The starting design is a 124-residue nanobody that sits against a SUKH-3 immunity protein from an Actinomycetes toxin-antitoxin system, touching it with the CDR1 and CDR3 loops. All structures here are predicted, and every verdict on binding is computed from their interfaces rather than measured.

The target sequence: MEQDTRNGTAPLVRDVLPVLTAELVRLLEEEGERELAICAHDLRIVADCGCGDDFCQSFYTEPRPHGPYGPGHRNVCLVVDRGYLILDVVHGRIMFVEVLDRPELRPALTAALAAARAAASPTPPTGAEA

The starting nanobody: EVQLVESGGGLVQPGGSLRLSCAASGFIFRYFHMGWFRQAPGQEREFVALISSSGDSTDYSDSAKGRFTISRDNAKNTVYLQMNSLKPEDTGVYFCAAIAVSHWNTDESYFAYWGQGTQVTVSS

This is the structural model for those sequences.
């Protein structure tokens, strides 16, 4: 199924943004968020934030919600030396990684999202076959 | 260190006005939408008003529409709530809160930073 393939083959954050992954794991452990720190090793880049602001390099690590996250949602603010790292967490699952003022991450993030879309539909139908 | 410090609360008679201020420090103000929430004794905290990071867009609760105006001054890192035609039902602690620009949402669980609140009391 394309949806399962796209989600199951979405790029791993640790492969695309290894420095960010190490930072997330370390900061979550420092905050006492041991279970989230374990989950942070396996996050996938599912979709960009769609906001368009040049200071925003945020991305979804689970499929976009259809509305508010609802009960069990909490915001986890991580203290960083540069920029901002803020997580949306629902019942222990990291749903969204807010990354502000980290423009150096944008090229890798963009390429990862493009590669994931291409892998989900590697050969779109063309008129040549007809 | 992030700080949101509210001021301007107090005791006012019904029909009166108050202007609340919230001074923000420790974060880049323009990266955040700003909001006001309030909590009456024995009630859950409720949304009052939201203003976009640029100041160009706003949202209000049904109870605030037409009486309250949210504004912000990005040069002073300050958000304001002008409250007119105050009613006893407006009594409560008013909180300033910040939400990162990737989210436009009135649910309190989306807001990353919160002030300590300022008391507003509307009684004769």
């Amino acid at each position: 199924m394309e949806q399962d393939t796209r989600n199951g083959t979405a790029p791993l954050v640790r492969d695309v943004l290894p420095v960010l992954t190490a930072e997330l794991v370390r900061l979550l452990e420092e905050e006492g968020e041991r279970e989230l720190a374990i989950c942070a090793h396996d996050l996938r880049i599912v979709a960009d934030c769609g906001c368009g602001d040049d200071f925003c390099q945020s991305f979804y690590t689970e499929p976009r919600p259809h509305g508010p996250y609802g009960p069990g949602h909490r915001n986890v603010c991580l203290v960083v030396d540069r920029g901002y790292l803020i997580l949306d967490v629902v019942h222990g699952r990291i749903m969204f990684v807010e990354v502000l003022d980290r423009p150096e991450l944008r090229p890798a993030l963009t390429a990862a999202l493009a590669a994931a879309r291409a892998a989900a539909s590697p050969t779109p139908p063309t008129g040549a076959e007809a | 260190e992030v700080q949101l410090v509210e001021s301007g609360g107090g005791l006012v008679q019904p029909g009166g006005s108050l202007r609340l201020s919230c001074a923000a420090s420790g974060f880049i103000f323009r990266y955040f939408h700003m909001g006001w929430f309030r909590q009456a004794p024995g009630q859950e905290r409720e949304f009052v008003a939201l203003i976009s990071s640029s100041g160009d867009s706003t949202d209000y609760s049904d109870s605030a529409k037409g009486r309250f105006t949210i504004s912000r001054d990005n040069a002073k890192n300050t958000v304001y709530l002008q409250m007119n035609s105050l009613k006893p039902e407006d009594t409560g602690v008013y909180f300033c809160a910040a939400i990162a620009v990737s989210h436009w949402n009135t649910d309190e669980s989306y807001f990353a930073y919160w002030g300590q609140g300022t008391q507003v009391t509307v009684s004769s």

Numbering runs sequentially along each chain, with no antibody scheme. In CDR1, the binder's F27, I28, Y31 and F32 gather around target Y84, and Y31 also reaches target F55, L100 and D101. CDR3 lies across the target's strands and nearby loops. Its A100 rests on target E98 and its V101 on target F55, while S102 and H103 both lean on target F96 and hydrogen bond to target E98 and D88, respectively. Farther along, binder S109 and Y110 meet target H73, with Y110 extending to target P68 and Y69.

Round 1 makes the mutation Y31R, and predicted affinity is far lower. The tyrosine lies against target F55, Y84 and L100 and hydrogen bonds to target D101. Arginine might seem a natural partner for that aspartate, but the variant has no reliable modelled placement. One possible reason is that a long, charged side chain suits this largely nonpolar patch poorly. The starting design remains the running best.

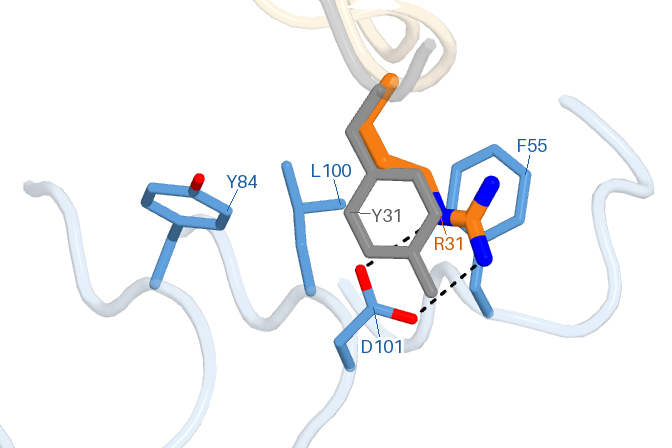
Y31R beside target F55, Y84, L100 and D101, with the old side chain in gray, the new one in orange and target residues in blue. Here and below, any dashes link polar atoms that lie close in one sampled model; the description keeps to bonds found in a majority of the models.

Round 2 pairs S109L with A112V and comes out far ahead in the prediction. Binder residue 109 gives up its hydrogen bond to target H73 but still rests on that ring, and its backbone now bonds to target N75. At 112, alanine only grazes target N75, C77 and I86, whereas valine sits firmly against them. Binder S102 also picks up contact with target C49. Valine's extra methyl groups plausibly fill a gap over the strands, though the gain cannot be assigned to either mutation alone. Both are carried forward.

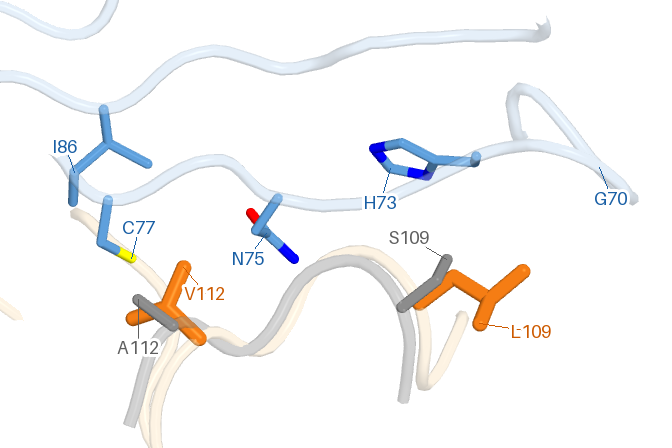
S109L and A112V with target G70, H73, N75, C77 and I86.

In round 3, V101T, S102T and D107I together put the design far behind in the prediction. In the running best, V101 touches target F55, S102 lies against target C49 and F96 while bonding to E98, and D107 touches target P68. The variant cannot be placed with confidence, so its contacts are unknown. Threonine may be too polar at 101 or too bulky at 102, and losing the charge at 107 could also matter. None is kept.

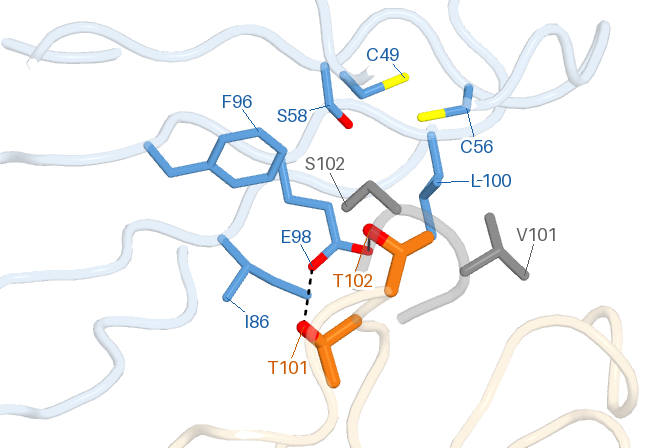
S102T and V101T among target C49, C56, S58, I86, F96, E98 and L100.

Round 4 tries F32T with S102R, and predicted affinity is much lower. The first mutation removes an aromatic ring from target Y84, and the second replaces the small hydrogen bond donor beside target E98 with a very long one. No dependable pose emerges. Either could be responsible, but remember that opposite charges help only when the side chain has room to fit. The running best is unchanged.

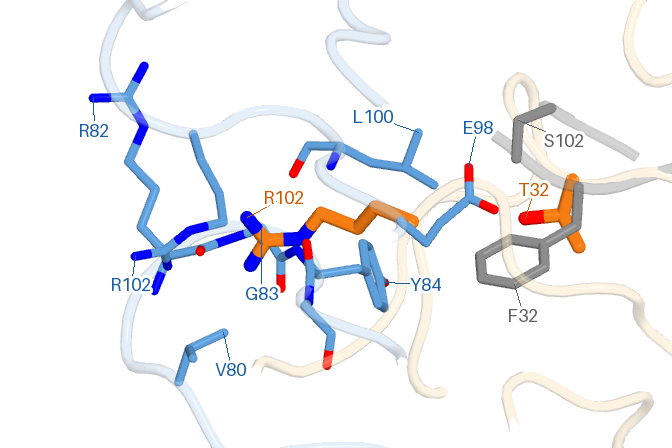
S102R and F32T laid onto the earlier design's pose, near target residues including Y84, E98 and L100.

Round 5 tests A100G alone, which comes out ahead in the prediction. Alanine rests on target E98, and glycine hardly reaches it, but its neighbors benefit. The backbones of binder V101 and S102 now hydrogen bond to target E98, and S102 also bonds to target S58. Meanwhile S102 loses touch with target C49, and V112 with target C77. Removing the methyl group probably gives the loop the room or flexibility to present its backbone to the glutamate. G100 joins the running best.

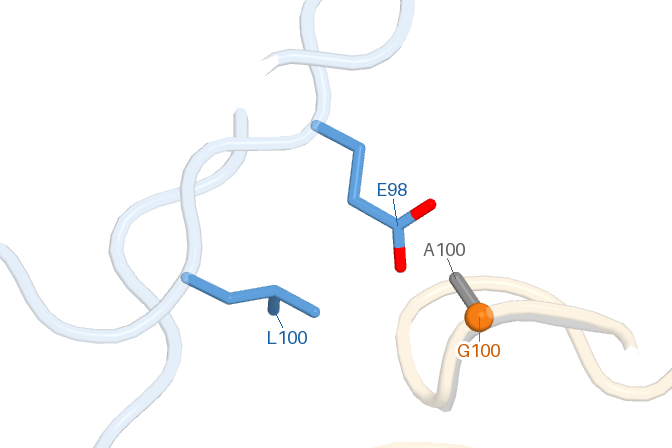
A100G next to target E98 and L100.

Round 6 combines I28T, Y31G and L109N, and predicted affinity is higher. T28 keeps the backbone bond to target Y84, adds a further hydrogen bond to it, and touches target F55. G31 surrenders nearly all the tyrosine's contacts, while N109 meets target H73 and N75 much as leucine does. Elsewhere, binder F32 gains contact with target L100 and V101 with target D53, although V101 loses its backbone bond to target E98 and H103 sits less snugly on target D88. The new bond from T28 is a plausible contributor, but it is not tested alone. Evidently Y31 is dispensable in this setting, which suggests that the trouble in round 1 comes at least partly from arginine itself. All three mutations are kept.

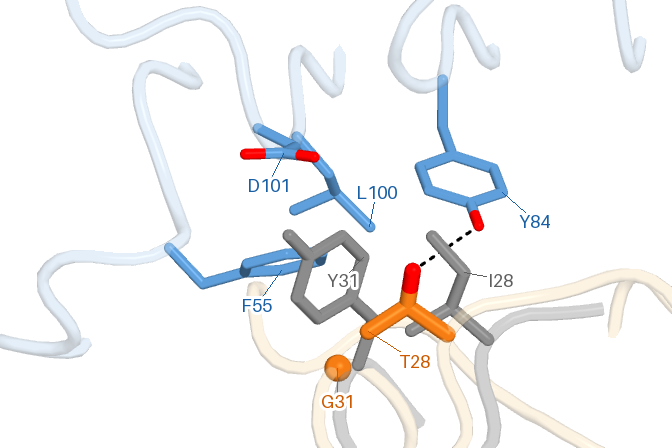
Y31G and I28T with target F55, Y84, L100 and D101.

With V101T and V112A, round 7 falls far behind in the prediction. T101 still touches target D53 but leaves F55, and A112 still touches target I86 but leaves N75. The backbone bonds from binder N109 and F111 to target N75 also disappear. The valines seem to supply nonpolar contact that helps seat CDR3, though their shares cannot be separated here. Both stay in the running best.

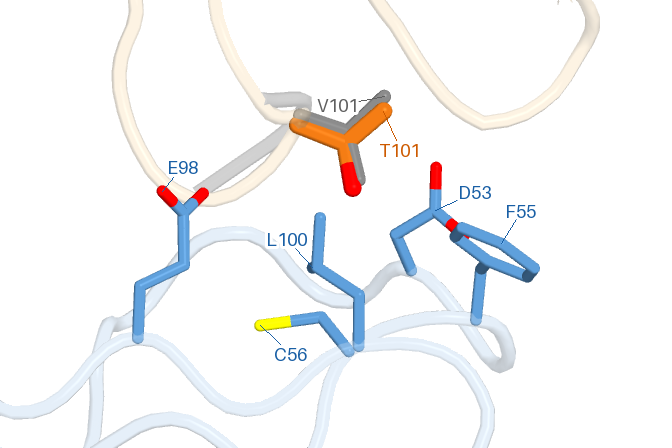
V101T near target D53, F55, C56, E98 and L100.

Round 8 makes the single mutation F111Y, and predicted affinity is essentially unchanged. Either residue hydrogen bonds to target N75 through its backbone. The added hydroxyl finds no partner on the target, which probably explains the indifference. The running best retains F111.

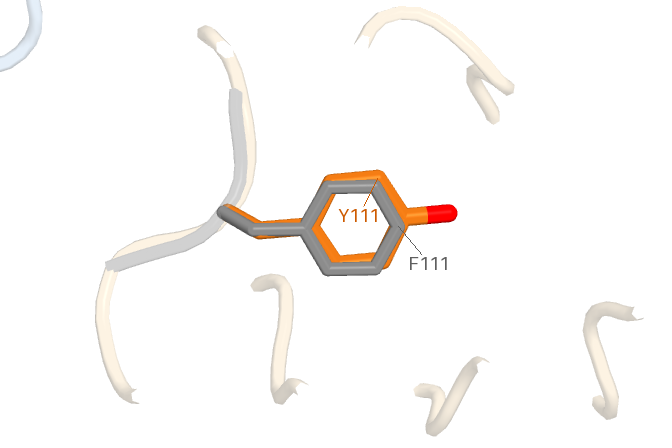
F111Y, with no target residue close enough to be drawn.

Round 9 brings in G31A, F32Y and Y113L and comes out far behind in the prediction. Beforehand, F32 lies against target Y84 and L100, G31 just brushes target F55 and L100, and Y113 just brushes target C77 and Y84. Afterward there is no trustworthy pose to inspect. A hydroxyl at 32 might be awkward to bury, but the contacts do not identify a cause. The set is dropped.

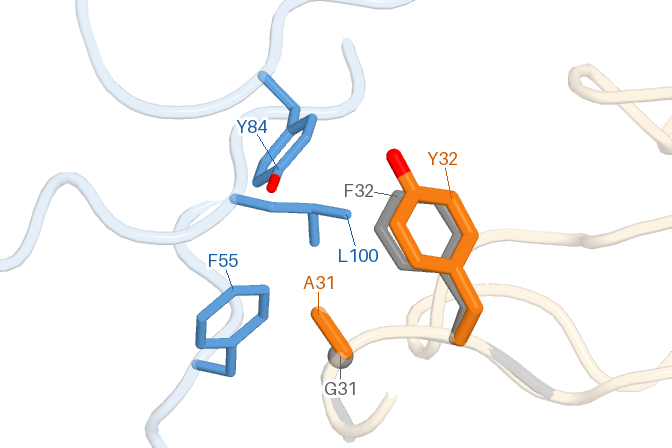
F32Y and G31A laid onto the earlier design's pose, with target F55, Y84 and L100.

In round 10, S102V alone makes predicted affinity far lower. Serine hydrogen bonds to target S58 and E98, with its backbone also engaging E98. Valine touches a broader surface, spanning target C49, C51, C56, S58, F96 and E98, yet makes none of those bonds. Touching more of the target need not help: valine probably covers polar groups without giving them a partner. This isolated change is good evidence for the importance of S102, which stays.

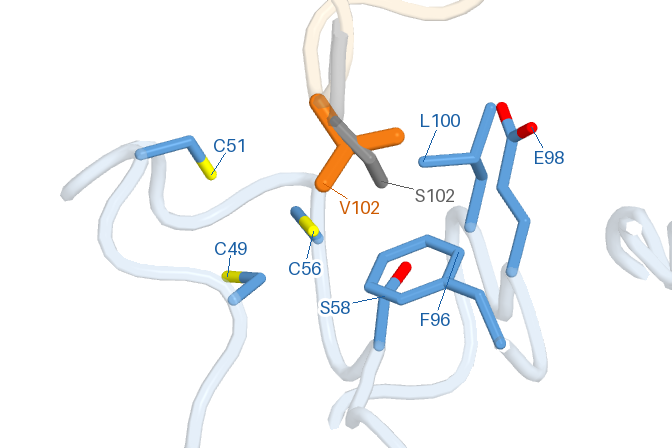
S102V among target C49, C51, C56, S58, F96, E98 and L100.

Round 11 groups S53N, N109S and V112A, and the variant comes out behind in the prediction. In CDR2, binder N53 gains a hydrogen bond to target D53, which serine scarcely reaches. S109 bonds to target H73 and preserves the backbone bond to target N75. However, A112 only skims target N75, C77 and I86, and binder V101 loses target F55. The new polar contacts apparently do not make up for the looser fit, and the running best stands.

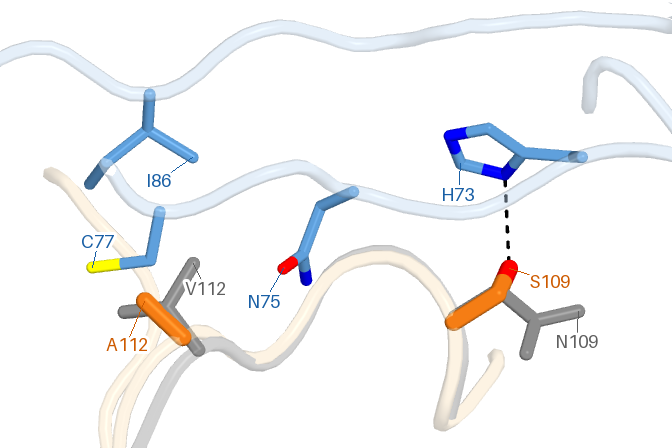
N109S and V112A beside target H73, N75, C77 and I86.

Round 12 introduces G100R, Y110L and F111Y, and predicted affinity is much lower. The complex is too uncertain to read contacts from. Arginine may crowd the place where glycine sits by target E98 and L100, and leucine lacks the ring and hydroxyl of Y110, which lies on target Y69 and H73 and bonds to the Y69 backbone. Since F111Y is neutral alone, suspicion falls on the other two. None is carried forward.

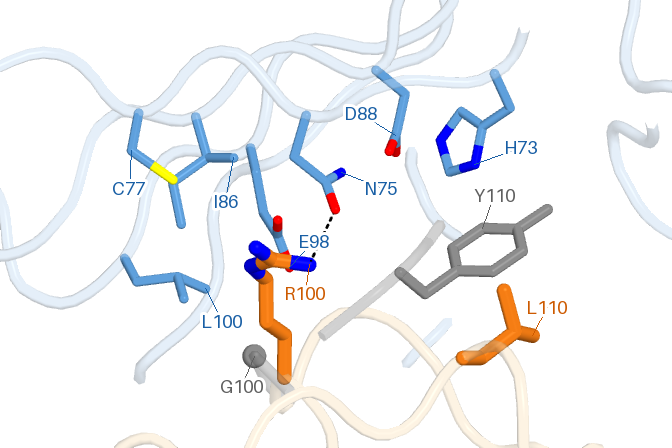
Y110L and G100R with target H73, N75, C77, I86, D88, E98 and L100.

F27S and V112A, in round 13, leave the design far behind in the prediction. S27 barely reaches target Y84, where phenylalanine rests against the ring, and A112 keeps target I86 but loses N75. Binder T28 also loses a hydrogen bond to target Y84, V101 leaves target F55, and the F111 backbone releases target N75. Binder R30 does gain contact with target F55, but shrinking side chains in both loops appears to loosen the interface broadly. Neither mutation is kept.

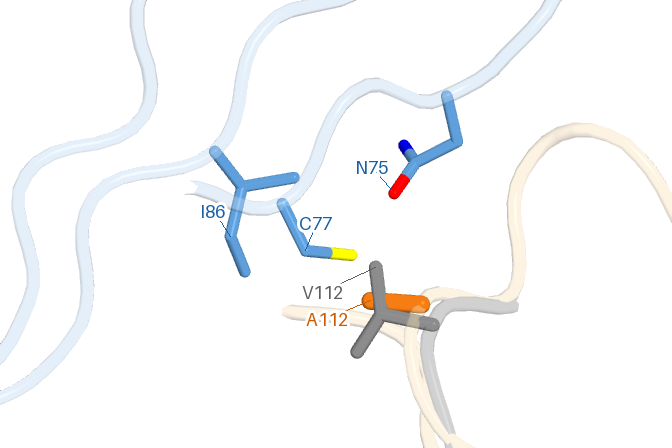
V112A against target N75, C77 and I86.

Round 14 applies H103I, Y110T and V112T, giving far lower predicted affinity. In the running best, H103 bonds to target D88 and leans on F96, Y110 engages target Y69 and H73, and V112 covers target N75 and I86. The variant finds no convincing placement. Isoleucine's side chain cannot hydrogen bond, and threonine is much shorter than tyrosine and more polar than valine, so any of the three could contribute. All are discarded.

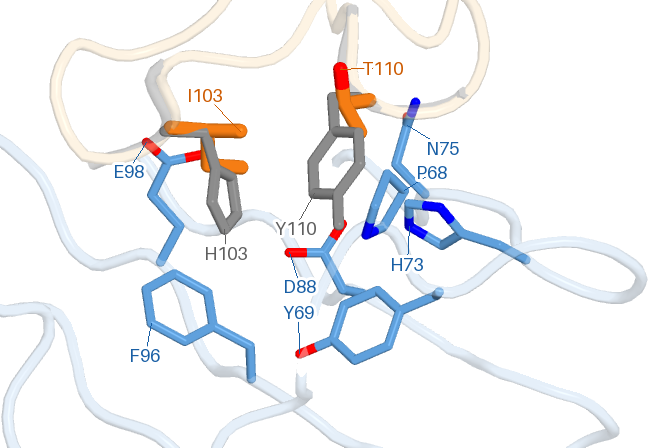
Y110T and H103I laid onto the earlier design's pose, near target residues including Y69, H73, D88 and F96.

Round 15 tests G100P, which comes out behind in the prediction. Proline makes fuller contact with target E98 and L100 than glycine does, and binder V112 regains target C77. But S102 loses its hydrogen bond to target S58, along with its backbone bond and close fit to target E98. As with alanine, a side chain at 100 seems to gain contact at the expense of S102. Glycine stays.

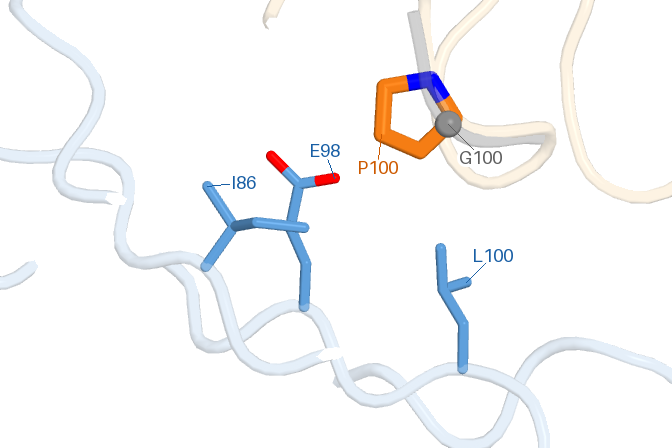
G100P beside target I86, E98 and L100.

The best design overall is the one from round 6, carrying I28T, Y31G, A100G, S109N and A112V relative to the start. Its predicted affinity is far higher than the starting design's, and its interface is modelled with confidence.

Its sequence: EVQLVESGGGLVQPGGSLRLSCAASGFTFRGFHMGWFRQAPGQEREFVALISSSGDSTDYSDSAKGRFTISRDNAKNTVYLQMNSLKPEDTGVYFCAAIGVSHWNTDENYFVYWGQGTQVTVSS

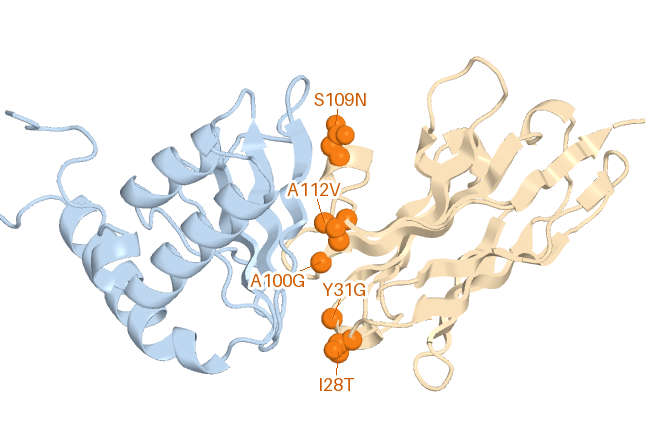
The whole final complex, with the target in pale blue, the binder in pale orange and the side chains that differ from the start as orange spheres.

Against this target, the predictions favor a CDR1 that surrounds target Y84, with phenylalanines at 27 and 32 and a hydrogen bonding threonine at 28, although these are only tested in combination. The clearest preferences lie in CDR3: glycine at 100, and serine at 102 to bond with target S58 and E98. Grouped mutations also support valine at 101 against target F55, histidine at 103 by target D88, tyrosine at 110 by target Y69 and H73, and valine at 112 over target N75 and I86. Binder positions 109 and 111 bond to target N75 through the backbone and appear more tolerant. The predictions disfavor arginine at 31, anything tried that is larger than glycine at 100 or serine at 102, and combinations that shrink the contacting rings and valines or make them more polar.